Mutating a nanobody against a Brevibacterium DUF2218 protein

The target, a DUF2218 domain-containing protein from Brevibacterium: MTEDNAAVAQTPETPTSPVNHHIPHTVESRALVPTERPGRYGKQLAAHMGRKVPATWDEVTQTGVITFFDEAARARLAATDDGLDMTMTAIDAAALDRFEWVLGIHLIRFGAREDMECHWIRSDGAPGTSQTPHDLEERAKEKAAQKEAAQQQES

The starting nanobody, numbered sequentially rather than by an antibody scheme: QVQLVESGGGLVQTGGSLRLSCAASGRTFSTNTMGWFRQAPGKEREFVSSISPDGGETFYANSVKGRFTISRDNAKNTVYLQMNSLKAEDTAVYYCAAALHKFSWLADPDDVDYWGQGTQVTVSS

In silico complex, binder last:
Amino acid sequence: MTEDNAAVAQTPETPTSPVNHHIPHTVESRALVPTERPGRYGKQLAAHMGRKVPATWDEVTQTGVITFFDEAARARLAATDDGLDMTMTAIDAAALDRFEWVLGIHLIRFGAREDMECHWIRSDGAPGTSQTPHDLEERAKEKAAQKEAAQQQES
Amino acid sequence: QVQLVESGGGLVQTGGSLRLSCAASGRTFSTNTMGWFRQAPGKEREFVSSISPDGGETFYANSVKGRFTISRDNAKNTVYLQMNSLKAEDTAVYYCAAALHKFSWLADPDDVDYWGQGTQVTVSS
């Protein structure tokens, strides 16, 4: 017996699984991020998130899916002629705020040399969150202040 | 400037419990995502848990789910990690962490804006 048969009947989840507390996704937003390398950034983003949550990238279709914590939000990524197209659905506006920001801030970090910006638009046309080089600059400034304070304590 | 000070580490037997505290001073108050990372000797620093500013969302590494509970008391500017059913592989230096942005999930060391000095947890059989 040298192999374990992965085909042993793991049926799909039954309707009688523990009470399904999955809350339907009722809110949506989208960001189209201009770049000459949408497939590269999309793949990089999916790989990075996949270290923490379920994430996939399909090299043939140039698309990806990222599923955040107990399906609180789900992102779909697509490389397009106009850039990286990202669609986020979530259980509520609070989850949308958070995971828009999580996804966008990592993307603009990867694309910092291009001064990348990510601006989310909700399905009703209202603005969602935004991630810009200013967000990266504020963080860099705070880290510099921390380093300066630590050196003063050591002197 | 922001300072994070951990306490509550120590030596404990397998199956035992410890409660870590992290007192924040400066500007890491009710508007920051707070969390815990740990680093075992020779290993990279890894995510353990994080908690949203209002305490409404908590996240856990799979290795600690069901055993560890993160909480916060914003009146005291303190975040806690209750660690139950401790195992030898939980032995590490535990670091309190904070992110500047309220929407950060603190799942990656690159998300951390402020680190504590660390507190040692040793689990012996």

All structures and binding outcomes here are computed predictions, and none comes from an experiment.

1. The starting nanobody is the first working design. Its Ser104, in the CDR3 loop, makes a backbone hydrogen bond with target Arg98. What does Ser104→Thr do to predicted affinity? Result: It lowers it. Thr104 keeps no lasting contact with the target, and the neighbouring Phe103 also loses its backbone bond to Arg98. Threonine branches close to the main chain, which may disturb the loop shape that both bonds need.

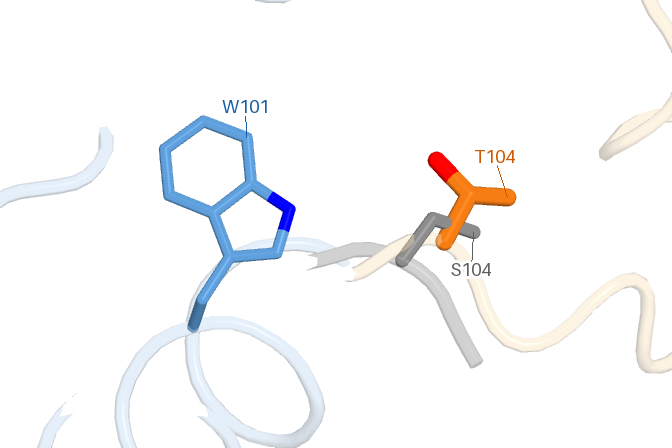
Ser104→Thr near target Trp101, with the old side chain in gray, the new one in orange and target residues in blue. Here and below, any dashes link polar atoms that lie close in one sampled model; some don't hold up in repeat predictions, and the text doesn't count them.

2. Asp111, also in CDR3, hydrogen-bonds to target His106 and forms a salt bridge with target Arg109. Does Asp111→Lys leave predicted binding intact? Result: No, it impairs it severely. The mutant has no reliable placement on the target. The likely cause is the loss of the carboxylate that serves both partners, with a positive charge now facing an arginine.

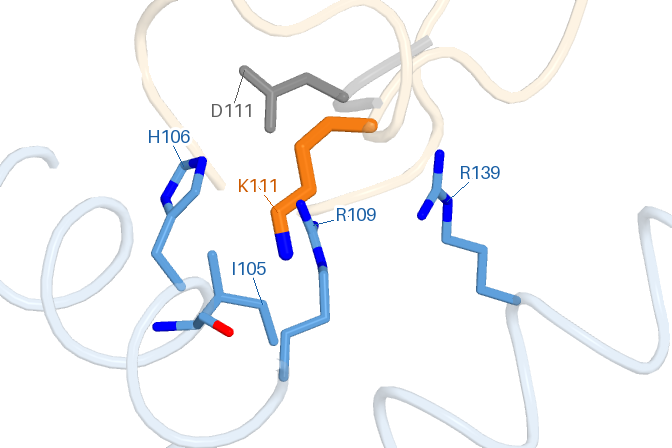
Asp111→Lys, laid onto the working design's pose, with target Ile105, His106, Arg109 and Arg139.

3. If you tried Asp111→Ser, putting a small neutral side chain against the same target His106 and Arg109, what outcome would you anticipate? Result: A steep decline in predicted binding, again with no dependable model of the complex. Serine brings no repulsion and can still hydrogen-bond, so the acidic group itself seems to be what this position needs.

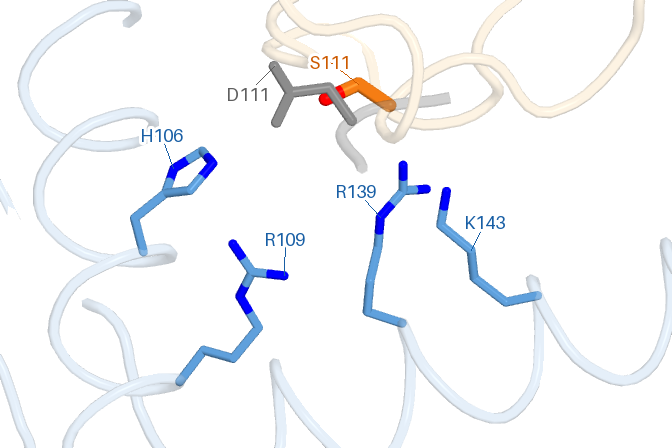
Asp111→Ser with target His106, Arg109, Arg139 and Lys143.

4. Ala107 in CDR3 only grazes target Lys52. What happens to binding when the nanobody carries Ala107→Glu? Result: Predicted binding deteriorates sharply, and the mutant's position on the target becomes uncertain. An acid beside a lysine looks attractive on paper, and the faint original contact does not explain the loss. Perhaps the larger side chain lacks room or upsets the loop.

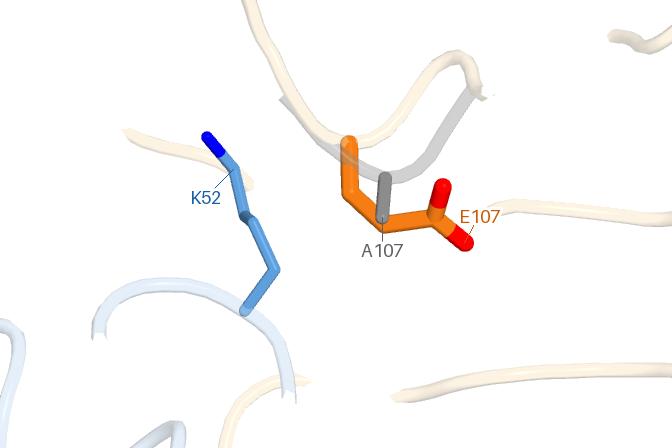
Ala107→Glu beside target Lys52.

5. Glu57, in CDR2, lies against target Arg98 and forms a salt bridge with it. Does Glu57→Lys weaken or strengthen the modelled association? Result: It weakens it greatly, leaving no trustworthy bound arrangement. Reversing the charge probably turns attraction into repulsion, at an arginine that CDR3 also relies on.

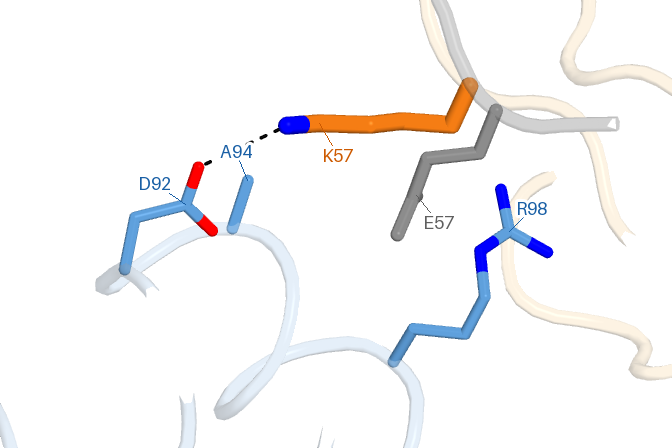
Glu57→Lys with target Asp92, Ala94 and Arg98.

6. Phe103 in CDR3 rests on a target helix, touching Asp97, Arg98 and Trp101 and making a backbone hydrogen bond with Arg98. Does Phe103→His tend to improve or spoil predicted binding? Result: It spoils it badly, and no convincing complex emerges. Histidine keeps a flat ring but is much more polar. It is probably a poor cover for the tryptophan ring and the hydrocarbon stretch of the arginine.

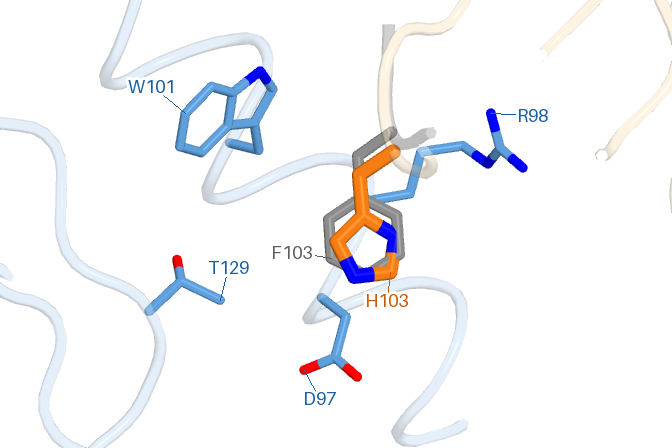
Phe103→His with target Asp97, Arg98, Trp101 and Thr129.

7. The working design still has Phe103 against target Asp97, Arg98 and Trp101. What does Phe103→Ser do to predicted affinity? Result: It lowers it drastically, and the mutant cannot be placed with confidence. Serine is both small and polar, so it likely leaves bare the surface that phenylalanine covers.

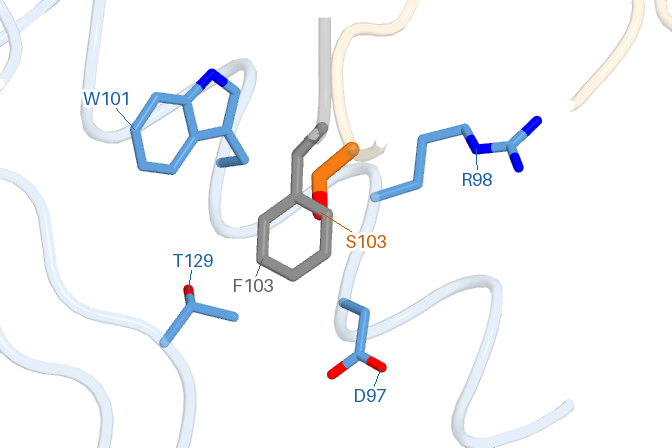
Phe103→Ser with target Asp97, Arg98, Trp101 and Thr129.

8. Phe103→Leu swaps the ring on that same target helix for a branched aliphatic side chain. Does it leave predicted binding intact? Result: Yes, and it improves it, so this mutant becomes the working design. Leu103 touches target Asp97, Arg98 and Trp101 and keeps the backbone bond to Arg98. The partners are unchanged and do not explain the gain, though leucine may fit them more comfortably. The site appears to need nonpolar bulk, which does not have to be aromatic.

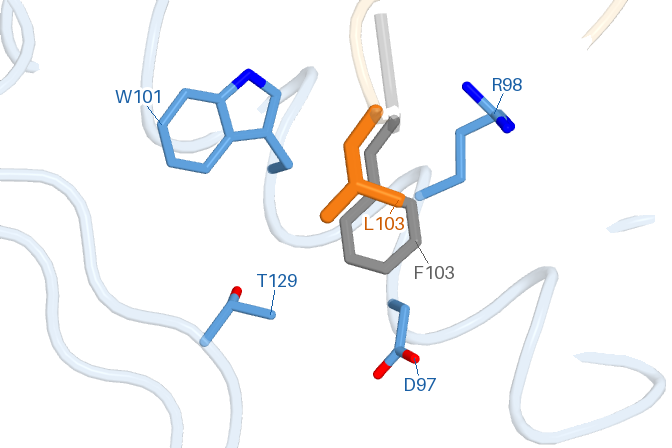
Phe103→Leu with target Asp97, Arg98, Trp101 and Thr129.

9. Trp105 in CDR3 nestles among target Met49, Val53, Phe68, Phe69 and Val102. If you tried Trp105→Asp, what would you anticipate? Result: A large decline in predicted binding, with no well-defined complex. These target residues are all hydrophobic. Aspartate probably leaves much of the space between them empty, and it would be costly to bury its charge there.

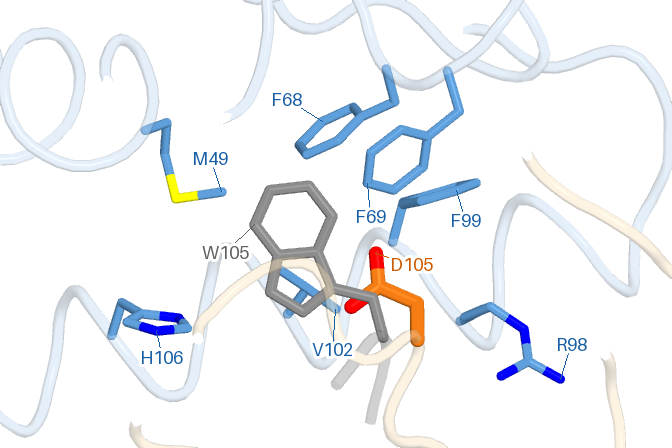
Trp105→Asp with target Met49, Phe68, Phe69, Arg98, Phe99, Val102 and His106.

10. Ser52 in CDR2 makes only glancing contact with target Arg98. What happens to binding when the nanobody carries Ser52→Arg? Result: Binding is predicted to deteriorate heavily, and the mutant finds no reliable seat on the target. A long, positive side chain could crowd Arg98, repel it, or both. A residue that contributes little contact may still be tightly restricted in size or charge.

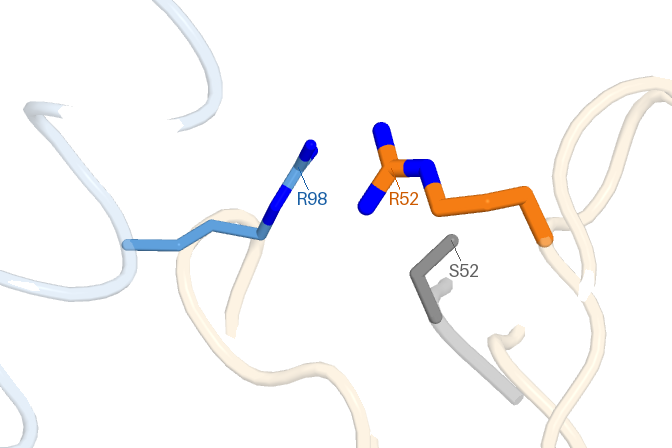
Ser52→Arg beside target Arg98.

11. Leu100 in CDR3 leans on target Glu142, in a helix near the target's C-terminal end. Does Leu100→Tyr weaken or strengthen the modelled association? Result: It strengthens it, and Tyr100 joins Leu103 in the working design. The tyrosine keeps the contact with Glu142 and also reaches target Arg139. Its broad ring probably covers more of these long side chains, while its hydroxyl suits their charged surroundings.

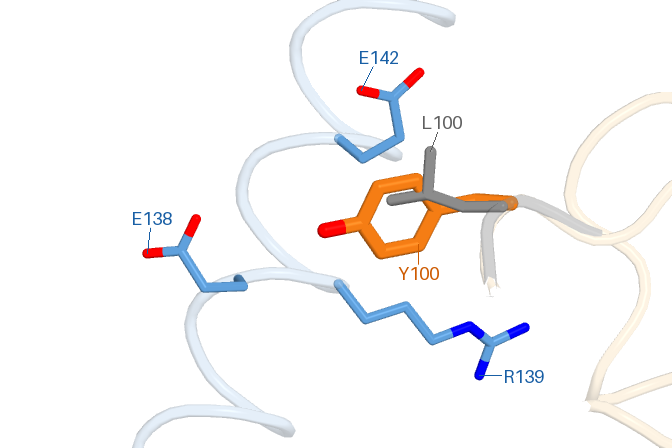
Leu100→Tyr with target Glu138, Arg139 and Glu142.

12. Thr33, in CDR1, just brushes target Arg98. Does Thr33→Pro tend to improve or spoil predicted binding? Result: It seems to do neither, and the working design keeps Thr33. Pro33 has no persistent target contact. Elsewhere, nanobody Arg27 comes to rest on target Glu142, while Tyr100 loses touch with target Arg139. These shifts may offset each other, and the threonine's own contact seems to matter little.

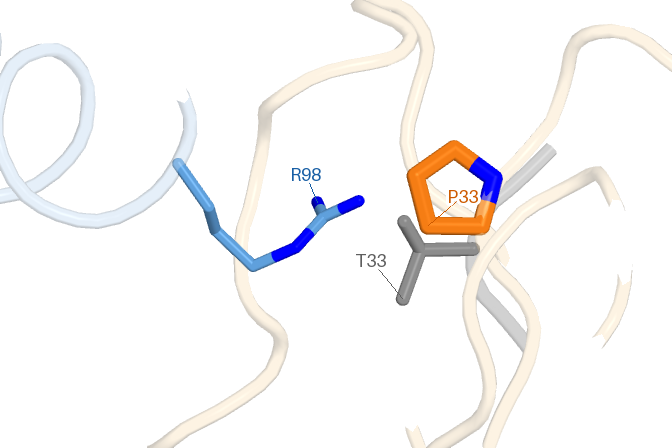
Thr33→Pro near target Arg98.

13. In the working design, Asp108 in CDR3 touches target His48 and Lys52 only lightly. What does the longer acid of Asp108→Glu do to predicted affinity? Result: It lowers it. Glu108 gains a hydrogen bond to target His48, a salt bridge with target Arg51 and closer contact with Lys52, but nanobody Asp111 loses its hydrogen bond to target His106. The new contacts may pull the loop away from a more valuable one, so a mutation has to be judged across the whole interface.

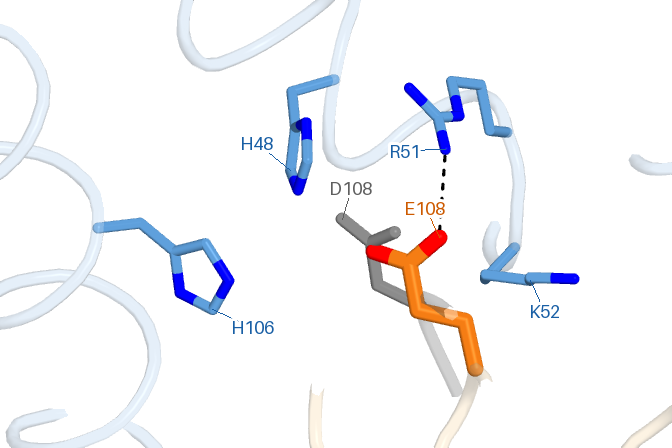
Asp108→Glu with target His48, Arg51, Lys52 and His106.

14. With Tyr100 and Leu103 in place, Asp111 still bonds to target His106 and Arg109, and it also has a backbone hydrogen bond with target Arg139. Does Asp111→Lys leave predicted binding intact in this setting? Result: No, it impairs it severely, as in mutant 2, and the bound arrangement is again uncertain. The gains elsewhere in CDR3 apparently cannot make up for losing this carboxylate.

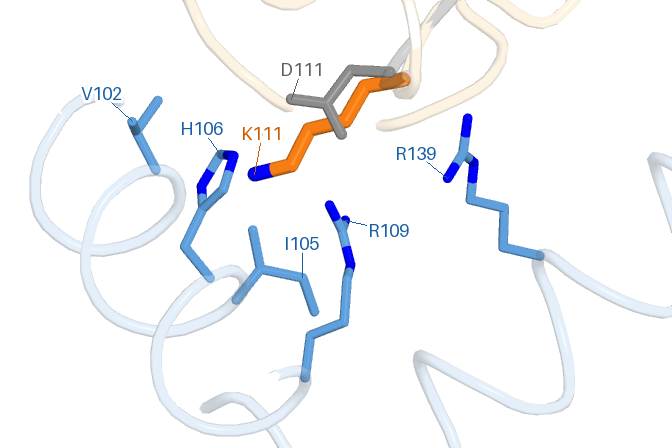
Asp111→Lys, laid onto the working design's pose, with target Val102, Ile105, His106, Arg109 and Arg139.

15. Glu57 now lies against target Ala94 as well as Arg98, its salt-bridge partner. If you tried Glu57→Asp, what would you anticipate? Result: A decline in predicted binding, though a milder one than with lysine. Asp57 keeps the salt bridge but no longer lies against either residue. Charge seems to be the first requirement here, with glutamate's extra carbon adding useful surface contact.

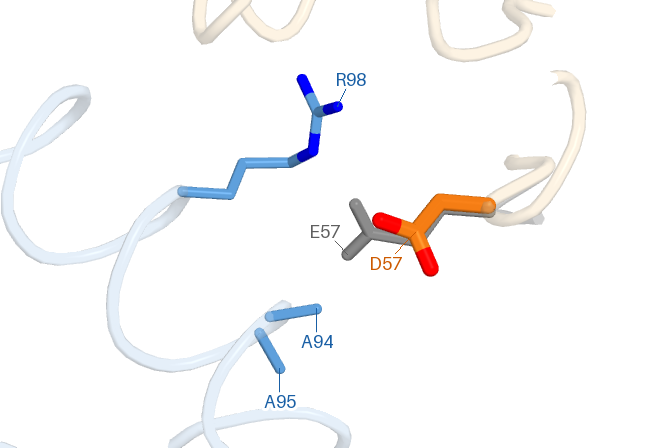
Glu57→Asp with target Ala94, Ala95 and Arg98.

16. Leu103 covers target Asp97, Arg98 and Trp101 and has a backbone bond with Arg98. What happens to binding when the nanobody carries Leu103→Lys? Result: Predicted binding deteriorates sharply, with no credible placement on the target. Lysine could in principle pair with Asp97, but it also brings a positive charge next to Arg98. Together with histidine and serine, it suggests that this site tolerates polar side chains poorly.

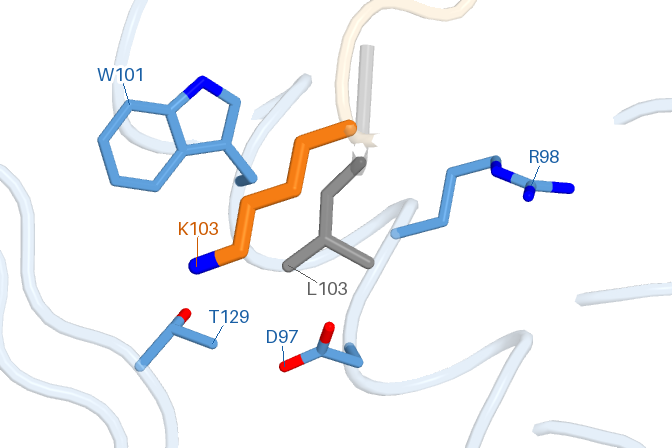
Leu103→Lys with target Asp97, Arg98, Trp101 and Thr129.

The best design overall carries Leu100→Tyr + Phe103→Leu. It is predicted to bind far better than the starting nanobody, and its interface is modelled with confidence.

Its sequence: QVQLVESGGGLVQTGGSLRLSCAASGRTFSTNTMGWFRQAPGKEREFVSSISPDGGETFYANSVKGRFTISRDNAKNTVYLQMNSLKAEDTAVYYCAAAYHKLSWLADPDDVDYWGQGTQVTVSS

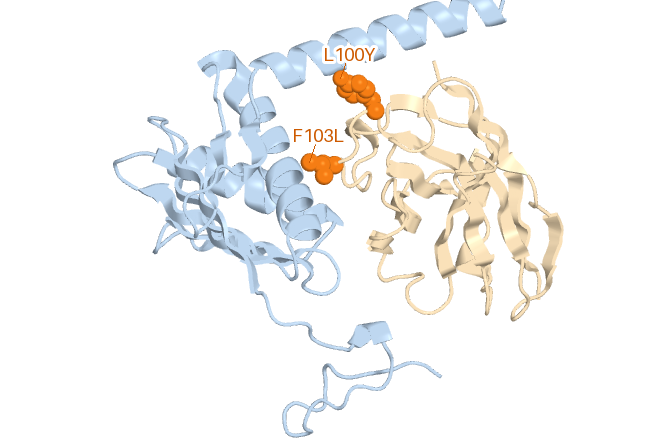
The whole final complex, with the target in pale blue, the nanobody in pale orange and the side chains that differ from the start as orange spheres.

The predictions favor a binder whose CDR3 combines nonpolar contacts with well-placed charge. They favor tryptophan at 105, filling the hydrophobic patch around target Met49, Phe68, Phe69 and Val102. At 103 they favor a nonpolar side chain against target Arg98 and Trp101, with leucine ahead of phenylalanine. At 100, tyrosine across target Arg139 and Glu142 is preferred to leucine.

The target's arginines call for acidic partners: aspartate at binder position 111 for Arg109 and the nearby His106, and glutamate at 57 for Arg98. Serine at 104 preserves the loop's backbone bonds to Arg98. Nanobody Phe59 against target Phe69 and Phe99, and nanobody Asp113 paired with target Arg139, also contribute to the modelled interface, but neither is tested by mutation.

The predictions argue against positive charge at 52, 57, 103 or 111, polar replacements at 103, and a small acid in place of Trp105. They also disfavor glutamate at 107 or 108, despite the basic target residues nearby. Even conservative swaps at 57, 104 and 108 cost predicted affinity, so side-chain length and shape appear to matter alongside charge.